Scientist: This site on dihydroneopterin aldolase from a Verrucomicrobiota bacterium mixes charged side chains, hydrophobic patches and exposed backbone. How can a nanobody cover the greasy parts while satisfying the polar ones?

Target: MTDSAQPEIHIEQLRVMARIGVSAAERKRQQRLVLNITITPAGDLRDMKDSVERTVDYSLLCREVKSFIGRQSSKLLETLASELASHLLCKFHARRITVEIRKFVLRDAAYASVRVTHSAALD

Starting nanobody: EVQLVESGGGLVQAGGSLRLFCAASGFLSDVPFVAWLRQAPGKRREWVALIHKNGYATYADSVKDRFTISRDNAKNTVSLQMNSLKPEDTAIYFCARVRYGNPDLWGQGTQVTVSS

Co-folded model of the target and the binder:
Amino acid sequence: MTDSAQPEIHIEQLRVMARIGVSAAERKRQQRLVLNITITPAGDLRDMKDSVERTVDYSLLCREVKSFIGRQSSKLLETLASELASHLLCKFHARRITVEIRKFVLRDAAYASVRVTHSAALD
Amino acid sequence: EVQLVESGGGLVQAGGSLRLFCAASGFLSDVPFVAWLRQAPGKRREWVALIHKNGYATYADSVKDRFTISRDNAKNTVSLQMNSLKPEDTAIYFCARVRYGNPDLWGQGTQVTVSS
């Protein structure tokens, strides 16, 4: 059953430190990344009764993102974004997760970024 | 291709412990996430625990602090230690590969029955 009225939770411009990059030397240093995360909770809207237990705790979401990324040493932004989205989709029982990661390494552009979206096959 | 086989299920009294094992026929080091899921009679399949290849694990609230997922990539195994078992933990437990946030390969499942 598709419900286009499902709320989205947005975490905008979350600042994290990550070991990311193609070279091993680059992955030894922490780099600042900026993340934008959109989560569509799974669930029946008829069951939401102003209950924290029935929605996403966005403080917990931010802590999970930082903890997950802090344990990673990824070569590609695509890999980091996809694995983070997979983790959040499962942890928060979400219908859909979109993760955008911005990396600030270009001289002539504000940032490079990757955006991935994963949707649940399980309800 | 990876194949997953669960073992270790059985009958146990409430308050008891059980350890489930998941053996993979392929290289688990190439699999970012492995999960345990369970399906109780008449219920939807629900996730229980998820573990990344780097060892980061997360748990459903209903099993947090009682269950521990562990992963040994060198031995191609994942395990689930289940302590303080309750009758509501009775279910078929499945080991699954998770790709793009979803289980896409399943084991046959192992039955866990917790008697009161």
């Amino acid at each position: 059953m598709t419900d286009s009225a499902q709320p989205e939770i947005h975490i905008e411009q979350l600042r994290v430190m990550a070991r990311i990059g193609v070279s091993a030397a680059e992955r030894k240093r922490q780099q600042r990344l900026v993340l934008n995360i959109t989560i569509t909770p799974a669930g029946d809207l008829r069951d939401m009764k102003d209950s924290v237990e029935r929605t996403v705790d966005y403080s917990l979401l931010c802590r999970e993102v930082k903890s997950f990324i802090g344990r990673q040493s990824s070569k590609l932004l695509e890999t980091l974004a996809s694995e983070l989205a997979s983790h959040l989709l499962c942890k928060f029982h979400a219908r859909r997760i979109t993760v955008e990661i911005r990396k600030f390494v270009l001289r002539d552009a504000a940032y490079a970024s990757v955006r991935v979206t994963h949707s649940a096959a399980l309800d | 291709e990876v194949q997953l086989v669960e073992s270790g299920g059985g009958l146990v009294q409430a308050g008891g412990s059980l350890r489930l094992f998941c053996a993979a026929s392929g290289f688990l080091s190439d699999v970012p996430f492995v999960a345990w899921l369970r399906q109780a009679p008449g219920k939807r399949r629900e996730w229980v625990a998820l573990i990344h290849k780097n060892g980061y694990a997360t748990y459903a609230d209903s099993v947090k602090d009682r269950f521990t997922i562990s992963r040994d990539n060198a031995k191609n195994t994942v395990s689930l230690q289940m302590n303080s078992l309750k009758p509501e933990d009775t279910a078929i437990y499945f080991c699954a590969r998770v790709r793009y946030g979803n289980p896409d390969l399943w084991g046959q499942g192992t039955q866990v029955t917790v008697s009161s």

Colleague: Every structure and binding effect here is inferred by computation, not observed. Numbering is sequential along each chain, without an antibody scheme. The binder's CDR1 and CDR2 cover the target's helices around Phe68 and His87, while CDR3 reaches the strand carrying target His118. Each variant mutates the binder and is compared with the working design, the best so far.

Scientist: What comes of His52 to Lys with Thr58 to Pro, in CDR2?

Colleague: It ranks far worse, with no reliable binding geometry. His52 had touched target Phe68 and hydrogen-bonded to Glu83, and Thr58 had hydrogen-bonded to target Lys91. Lysine lacks the ring and proline may distort the backbone, so either could be responsible.

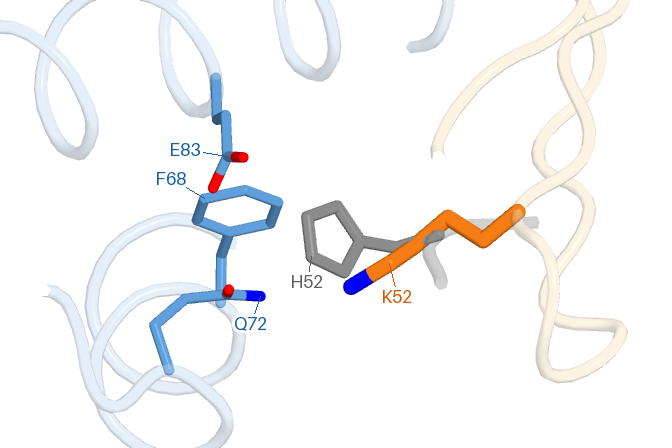
His52 to Lys near target Phe68, Gln72 and Glu83, with the old side chain gray, the new orange and target residues blue. The close-ups each come from a single predicted structure, whose polar contacts are dashed; the description keeps to bonds found in a majority of the models.

Scientist: And Tyr100 to Phe with Asn102 to Phe, in CDR3?

Colleague: A much weaker binder is expected, and its placement is uncertain. Tyr100 had rested against target His118, while Asn102 hydrogen-bonded to the backbone of target Ser119 and Ala121. A phenylalanine side chain cannot make those bonds, which may matter.

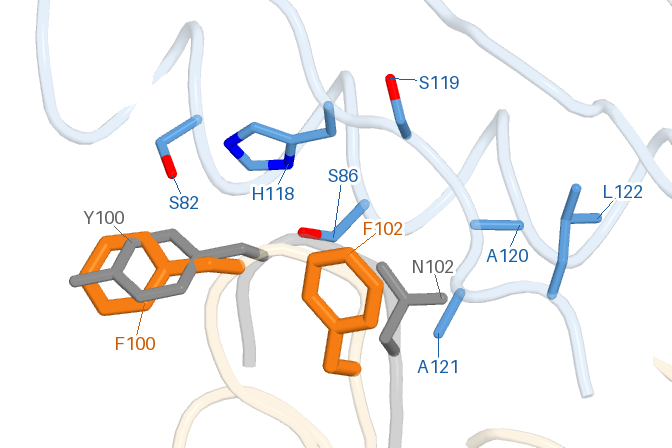
Tyr100 to Phe and Asn102 to Phe near target His118, Ser119 and Ala121.

Scientist: Tyr56 to Met with Tyr59 to Asp, in CDR2?

Colleague: The pair is predicted to be beneficial and enters the working design. Met56 gives up tyrosine's hydrogen bond to target Glu64 but lies against Glu64, Ser67, Phe68, Arg71 and His87. Its flexibility may suit that surface, although binder Asn54 and Thr58 lose hydrogen bonds. Tyr59 only grazed target Lys91, and Asp59 has no lasting contact.

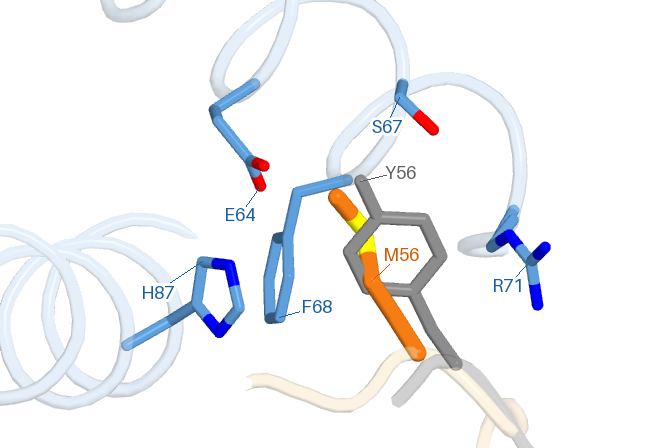
Tyr56 to Met among target Glu64, Ser67, Phe68, Arg71 and His87.

Scientist: What about Met56 to Tyr with Thr58 to Ile?

Colleague: That ranks worse. Tyr56 recovers the bond to target Glu64, and Ile58 adds target Cys90 to threonine's contacts, while binder Asn54 loses its packing against target Arg71. These contacts don't clearly explain the decline.

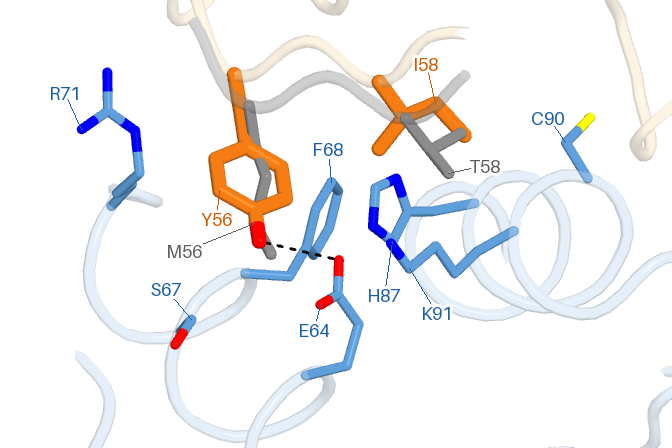
Met56 to Tyr and Thr58 to Ile near target Glu64, His87, Cys90 and Lys91.

Scientist: Phe33 to Trp in CDR1, with Tyr100 to Leu?

Colleague: This is predicted to be strongly deleterious, leaving no dependable model of the complex. Phe33 had nestled among target Phe68, Glu83, Ser86 and His87, where tryptophan may be too large. Leucine also replaces the ring beside target His118, so the cause is unresolved.

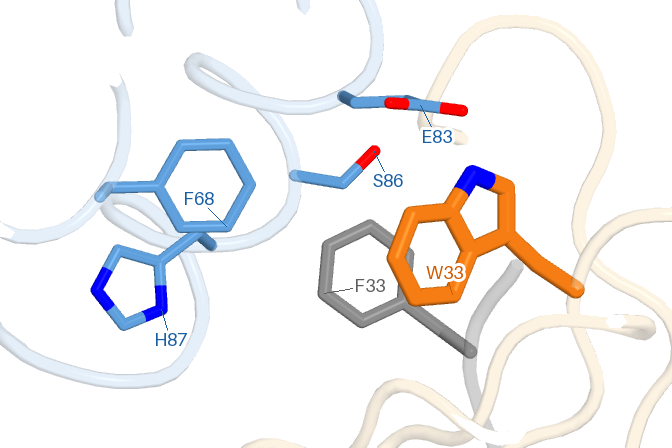
Phe33 to Trp among target Phe68, Glu83, Ser86 and His87.

Scientist: Met56 to Tyr with Tyr100 to Glu?

Colleague: The predicted effect is neutral, so the working design stays. Tyr56 again bonds to target Glu64, binder Asn54 regains hydrogen bonds to target Arg71 and Gln72, and Glu100 still touches target His118. Position 100 apparently needn't be aromatic.

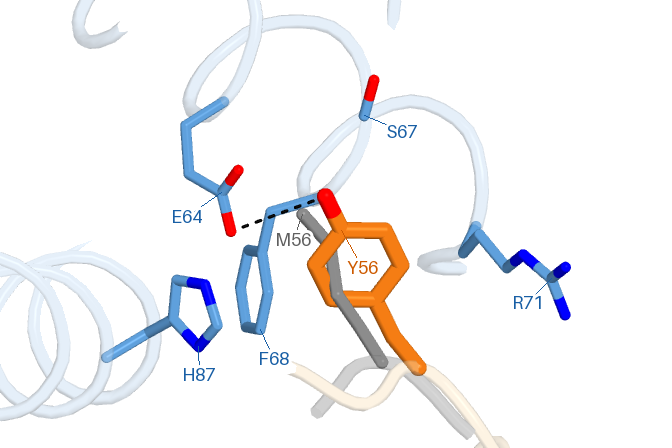
Met56 to Tyr beside target Glu64, Phe68 and Arg71.

Scientist: Tyr100 to Trp with Gly101 to Asp?

Colleague: Expect a weaker binder. Trp100 moves to target Ser82 and takes over glycine's backbone hydrogen bond to Ser86, while Asp101 now meets target His118. Binder Asn102 loses its bonds to the target backbone, so the loop's rearrangement may be costly.

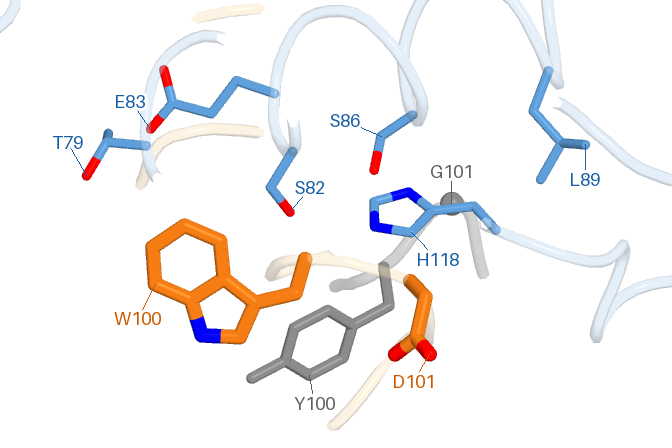
Tyr100 to Trp and Gly101 to Asp near target Ser82, Ser86 and His118.

Scientist: His52 to Asp with Gly101 to Tyr?

Colleague: It ranks far worse and cannot be placed with confidence. Aspartate would put a negative charge by target Glu83, histidine's former partner. Tyrosine might also crowd the spot where glycine bonded to target Ser86.

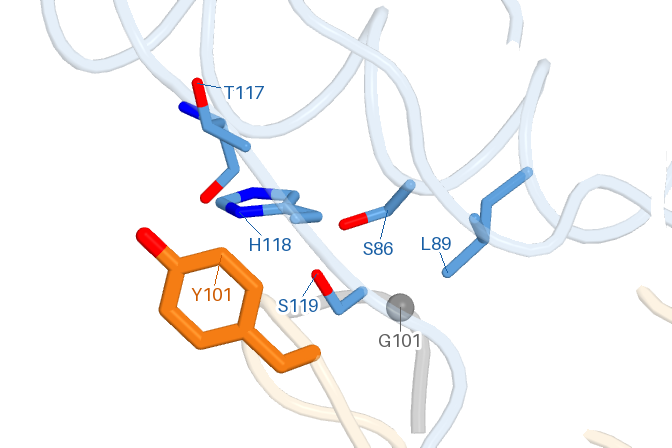
Gly101 to Tyr, overlaid on the earlier design's pose, near target Ser86, Leu89 and His118.

Scientist: Phe33 to Thr, with Asn54 to Met in CDR2?

Colleague: Together they are predicted to be deleterious. Thr33 merely brushes target Glu83, giving up the ring's broad contact. Met54 loses asparagine's contacts with target Arg71 and hardly reaches Gln72. Binder His52 also loses its bond to target Glu83, suggesting the whole patch loosens.

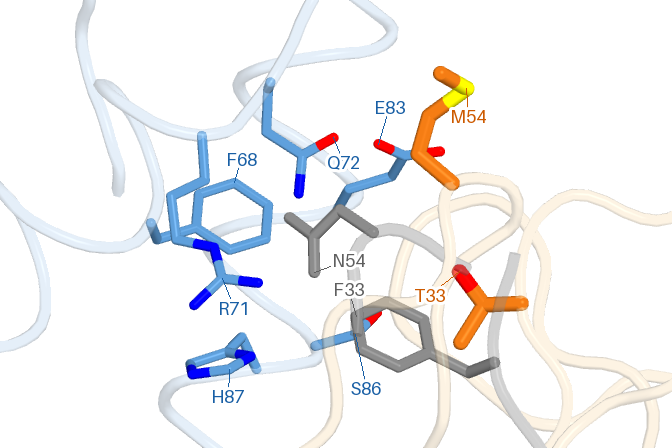
Phe33 to Thr and Asn54 to Met near target Phe68, Arg71, Gln72 and Glu83.

Scientist: Met56 to Asp with Tyr100 to Gly?

Colleague: This variant is expected to be a far weaker binder. Asp56 forms a salt bridge with target Arg71 but abandons methionine's other contacts. Gly100 trades side-chain packing on target His118 for a backbone hydrogen bond. The new polar links probably don't repay the lost coverage.

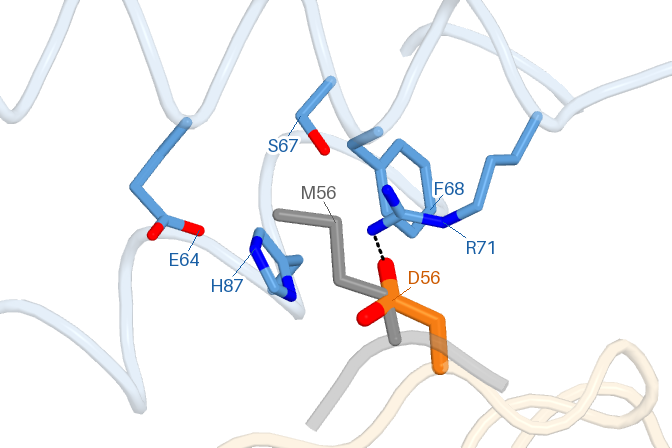
Met56 to Asp near target Phe68, Arg71 and His87.

Scientist: Leu50 to Met in CDR2, with Tyr100 to Arg?

Colleague: A stronger binder is expected, and both mutations are carried forward. Met50 touches target Cys90 as leucine did, and Arg100 lies against target His118 as tyrosine did. These flexible chains may fit more closely, but unchanged partners leave the gain unexplained.

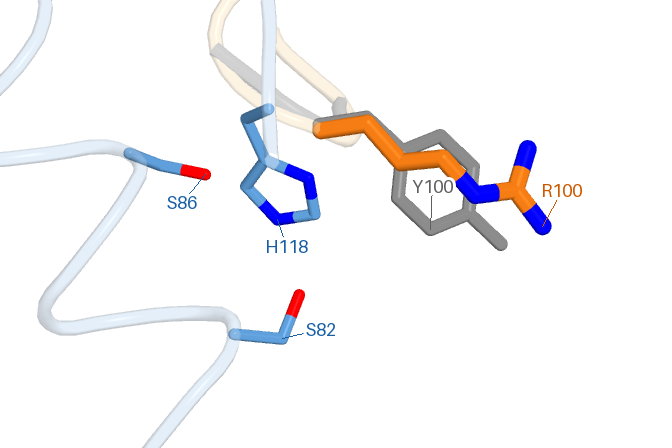
Tyr100 to Arg near target Ser82, Ser86 and His118.

Scientist: Thr58 to Val with Gly101 to Val?

Colleague: This ranks better and becomes the working design. Val58 keeps threonine's contacts with target Cys90 and Lys91. Val101 exchanges glycine's bond to target Ser86 for packing against Leu89 and His118, plausibly covering hydrophobic surface. Elsewhere, binder Asn54 gains hydrogen bonds and Arg44 a salt bridge to target Asp123, while binder Asn102 loses contacts. Neither valine can take sole credit.

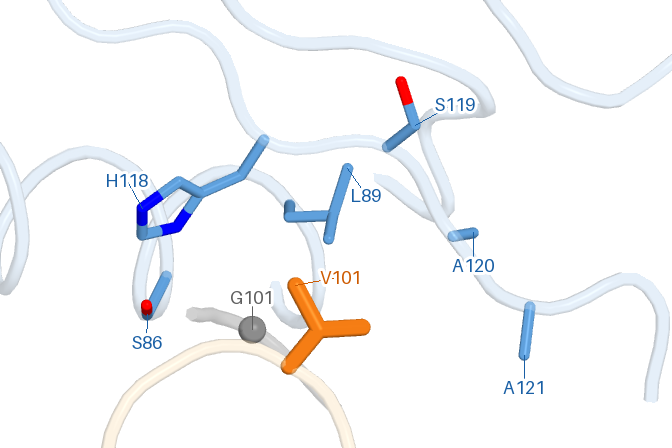
Gly101 to Val near target Ser86, Leu89 and His118.

Scientist: Met56 to Ile, with Arg99 to Asn in CDR3?

Colleague: The combination is predicted to be deleterious. Ile56 keeps target Phe68, Arg71 and His87 but, being shorter and branched, misses Glu64 and Ser67. Neither residue at binder position 99 makes persistent contact with the target.

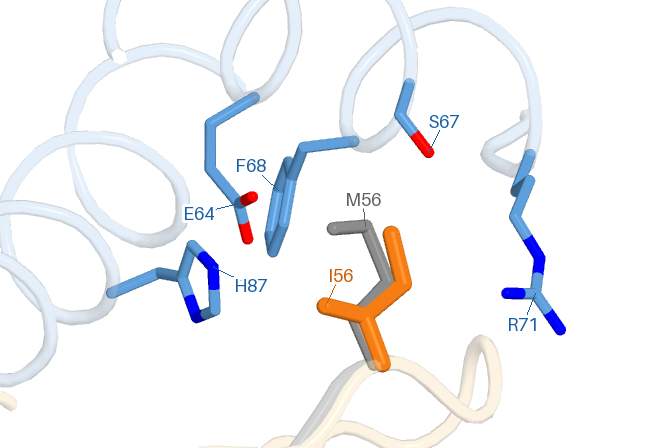
Met56 to Ile among target Glu64, Ser67, Phe68, Arg71 and His87.

Scientist: And Met56 to Ile with Arg100 to Ser?

Colleague: This too ranks worse. Ile56 loses the same contacts, while Ser100 retains arginine's backbone bond to target Ser86 but no longer reaches His118. The repeated decline points to isoleucine, though it never appears alone.

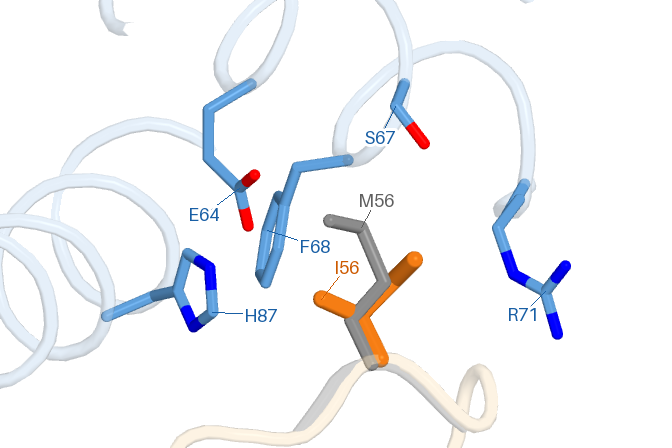
Met56 to Ile near target Glu64, Ser67 and His87.

Scientist: Met50 to Thr with Asn54 to Ala?

Colleague: The prediction is a much weaker binder, with no trustworthy docked arrangement. Asn54 had hydrogen-bonded to target Gln72, Arg71 and the backbone of Phe68, a network alanine cannot fully reproduce. Threonine may also fall short of target Cys90, which methionine touched.

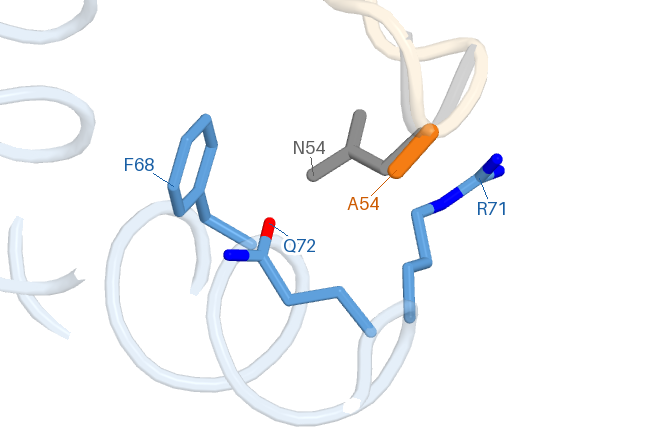
Asn54 to Ala, overlaid on the earlier design's pose, near target Phe68, Arg71 and Gln72.

Scientist: His52 to Leu with Val101 to Arg?

Colleague: It ranks far worse, and the binding mode is unclear. Leucine cannot replace histidine's hydrogen bond to target Glu83, and arginine would bring bulk and charge to valine's place beside target Leu89. Both could hurt.

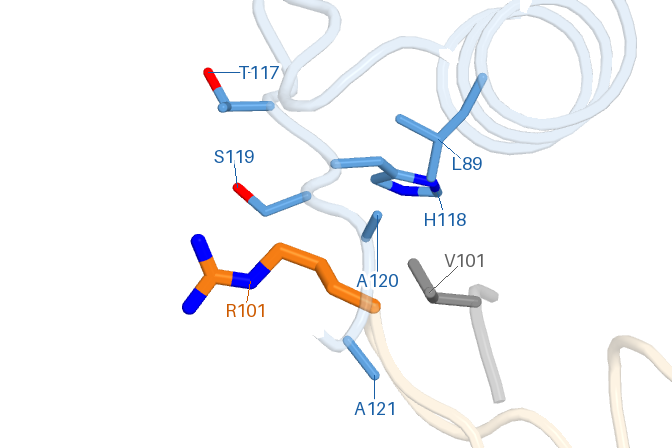
Val101 to Arg near target Leu89, His118 and Ser119.

Scientist: Which design is best overall?

Colleague: The one carrying Leu50 to Met, Tyr56 to Met, Thr58 to Val, Tyr59 to Asp, Tyr100 to Arg and Gly101 to Val. It ranks far better than the start, with a confidently predicted interface.

Final nanobody: EVQLVESGGGLVQAGGSLRLFCAASGFLSDVPFVAWLRQAPGKRREWVAMIHKNGMAVDADSVKDRFTISRDNAKNTVSLQMNSLKPEDTAIYFCARVRRVNPDLWGQGTQVTVSS

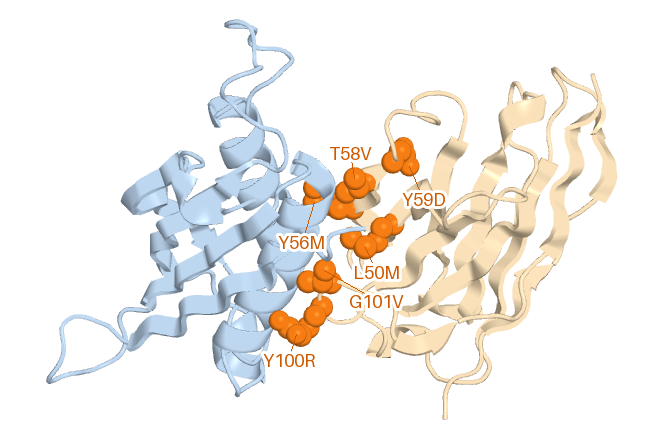
The final complex, with the target pale blue, the binder pale orange and side chains that differ from the start as orange spheres.

Scientist: So what does this target want from a binder?

Colleague: On the helices, the predictions favor keeping binder Phe33 against target Ser86 and His87, His52 bonded to target Glu83, and Asn54's polar network around target Arg71. Binder position 56 suits a long side chain spanning target Glu64 to His87, such as methionine or perhaps tyrosine. Target Cys90 is well served by binder Met50 and Val58. In CDR3, the predictions favor a side chain at 100 that reaches target His118, such as arginine, and a compact hydrophobic one at 101 against target Leu89.

They disfavor replacing binder His52 or Asn54, resizing Phe33, shortening position 56, or putting bulk or charge at 101. Because the mutations came in pairs, each preference remains an inference.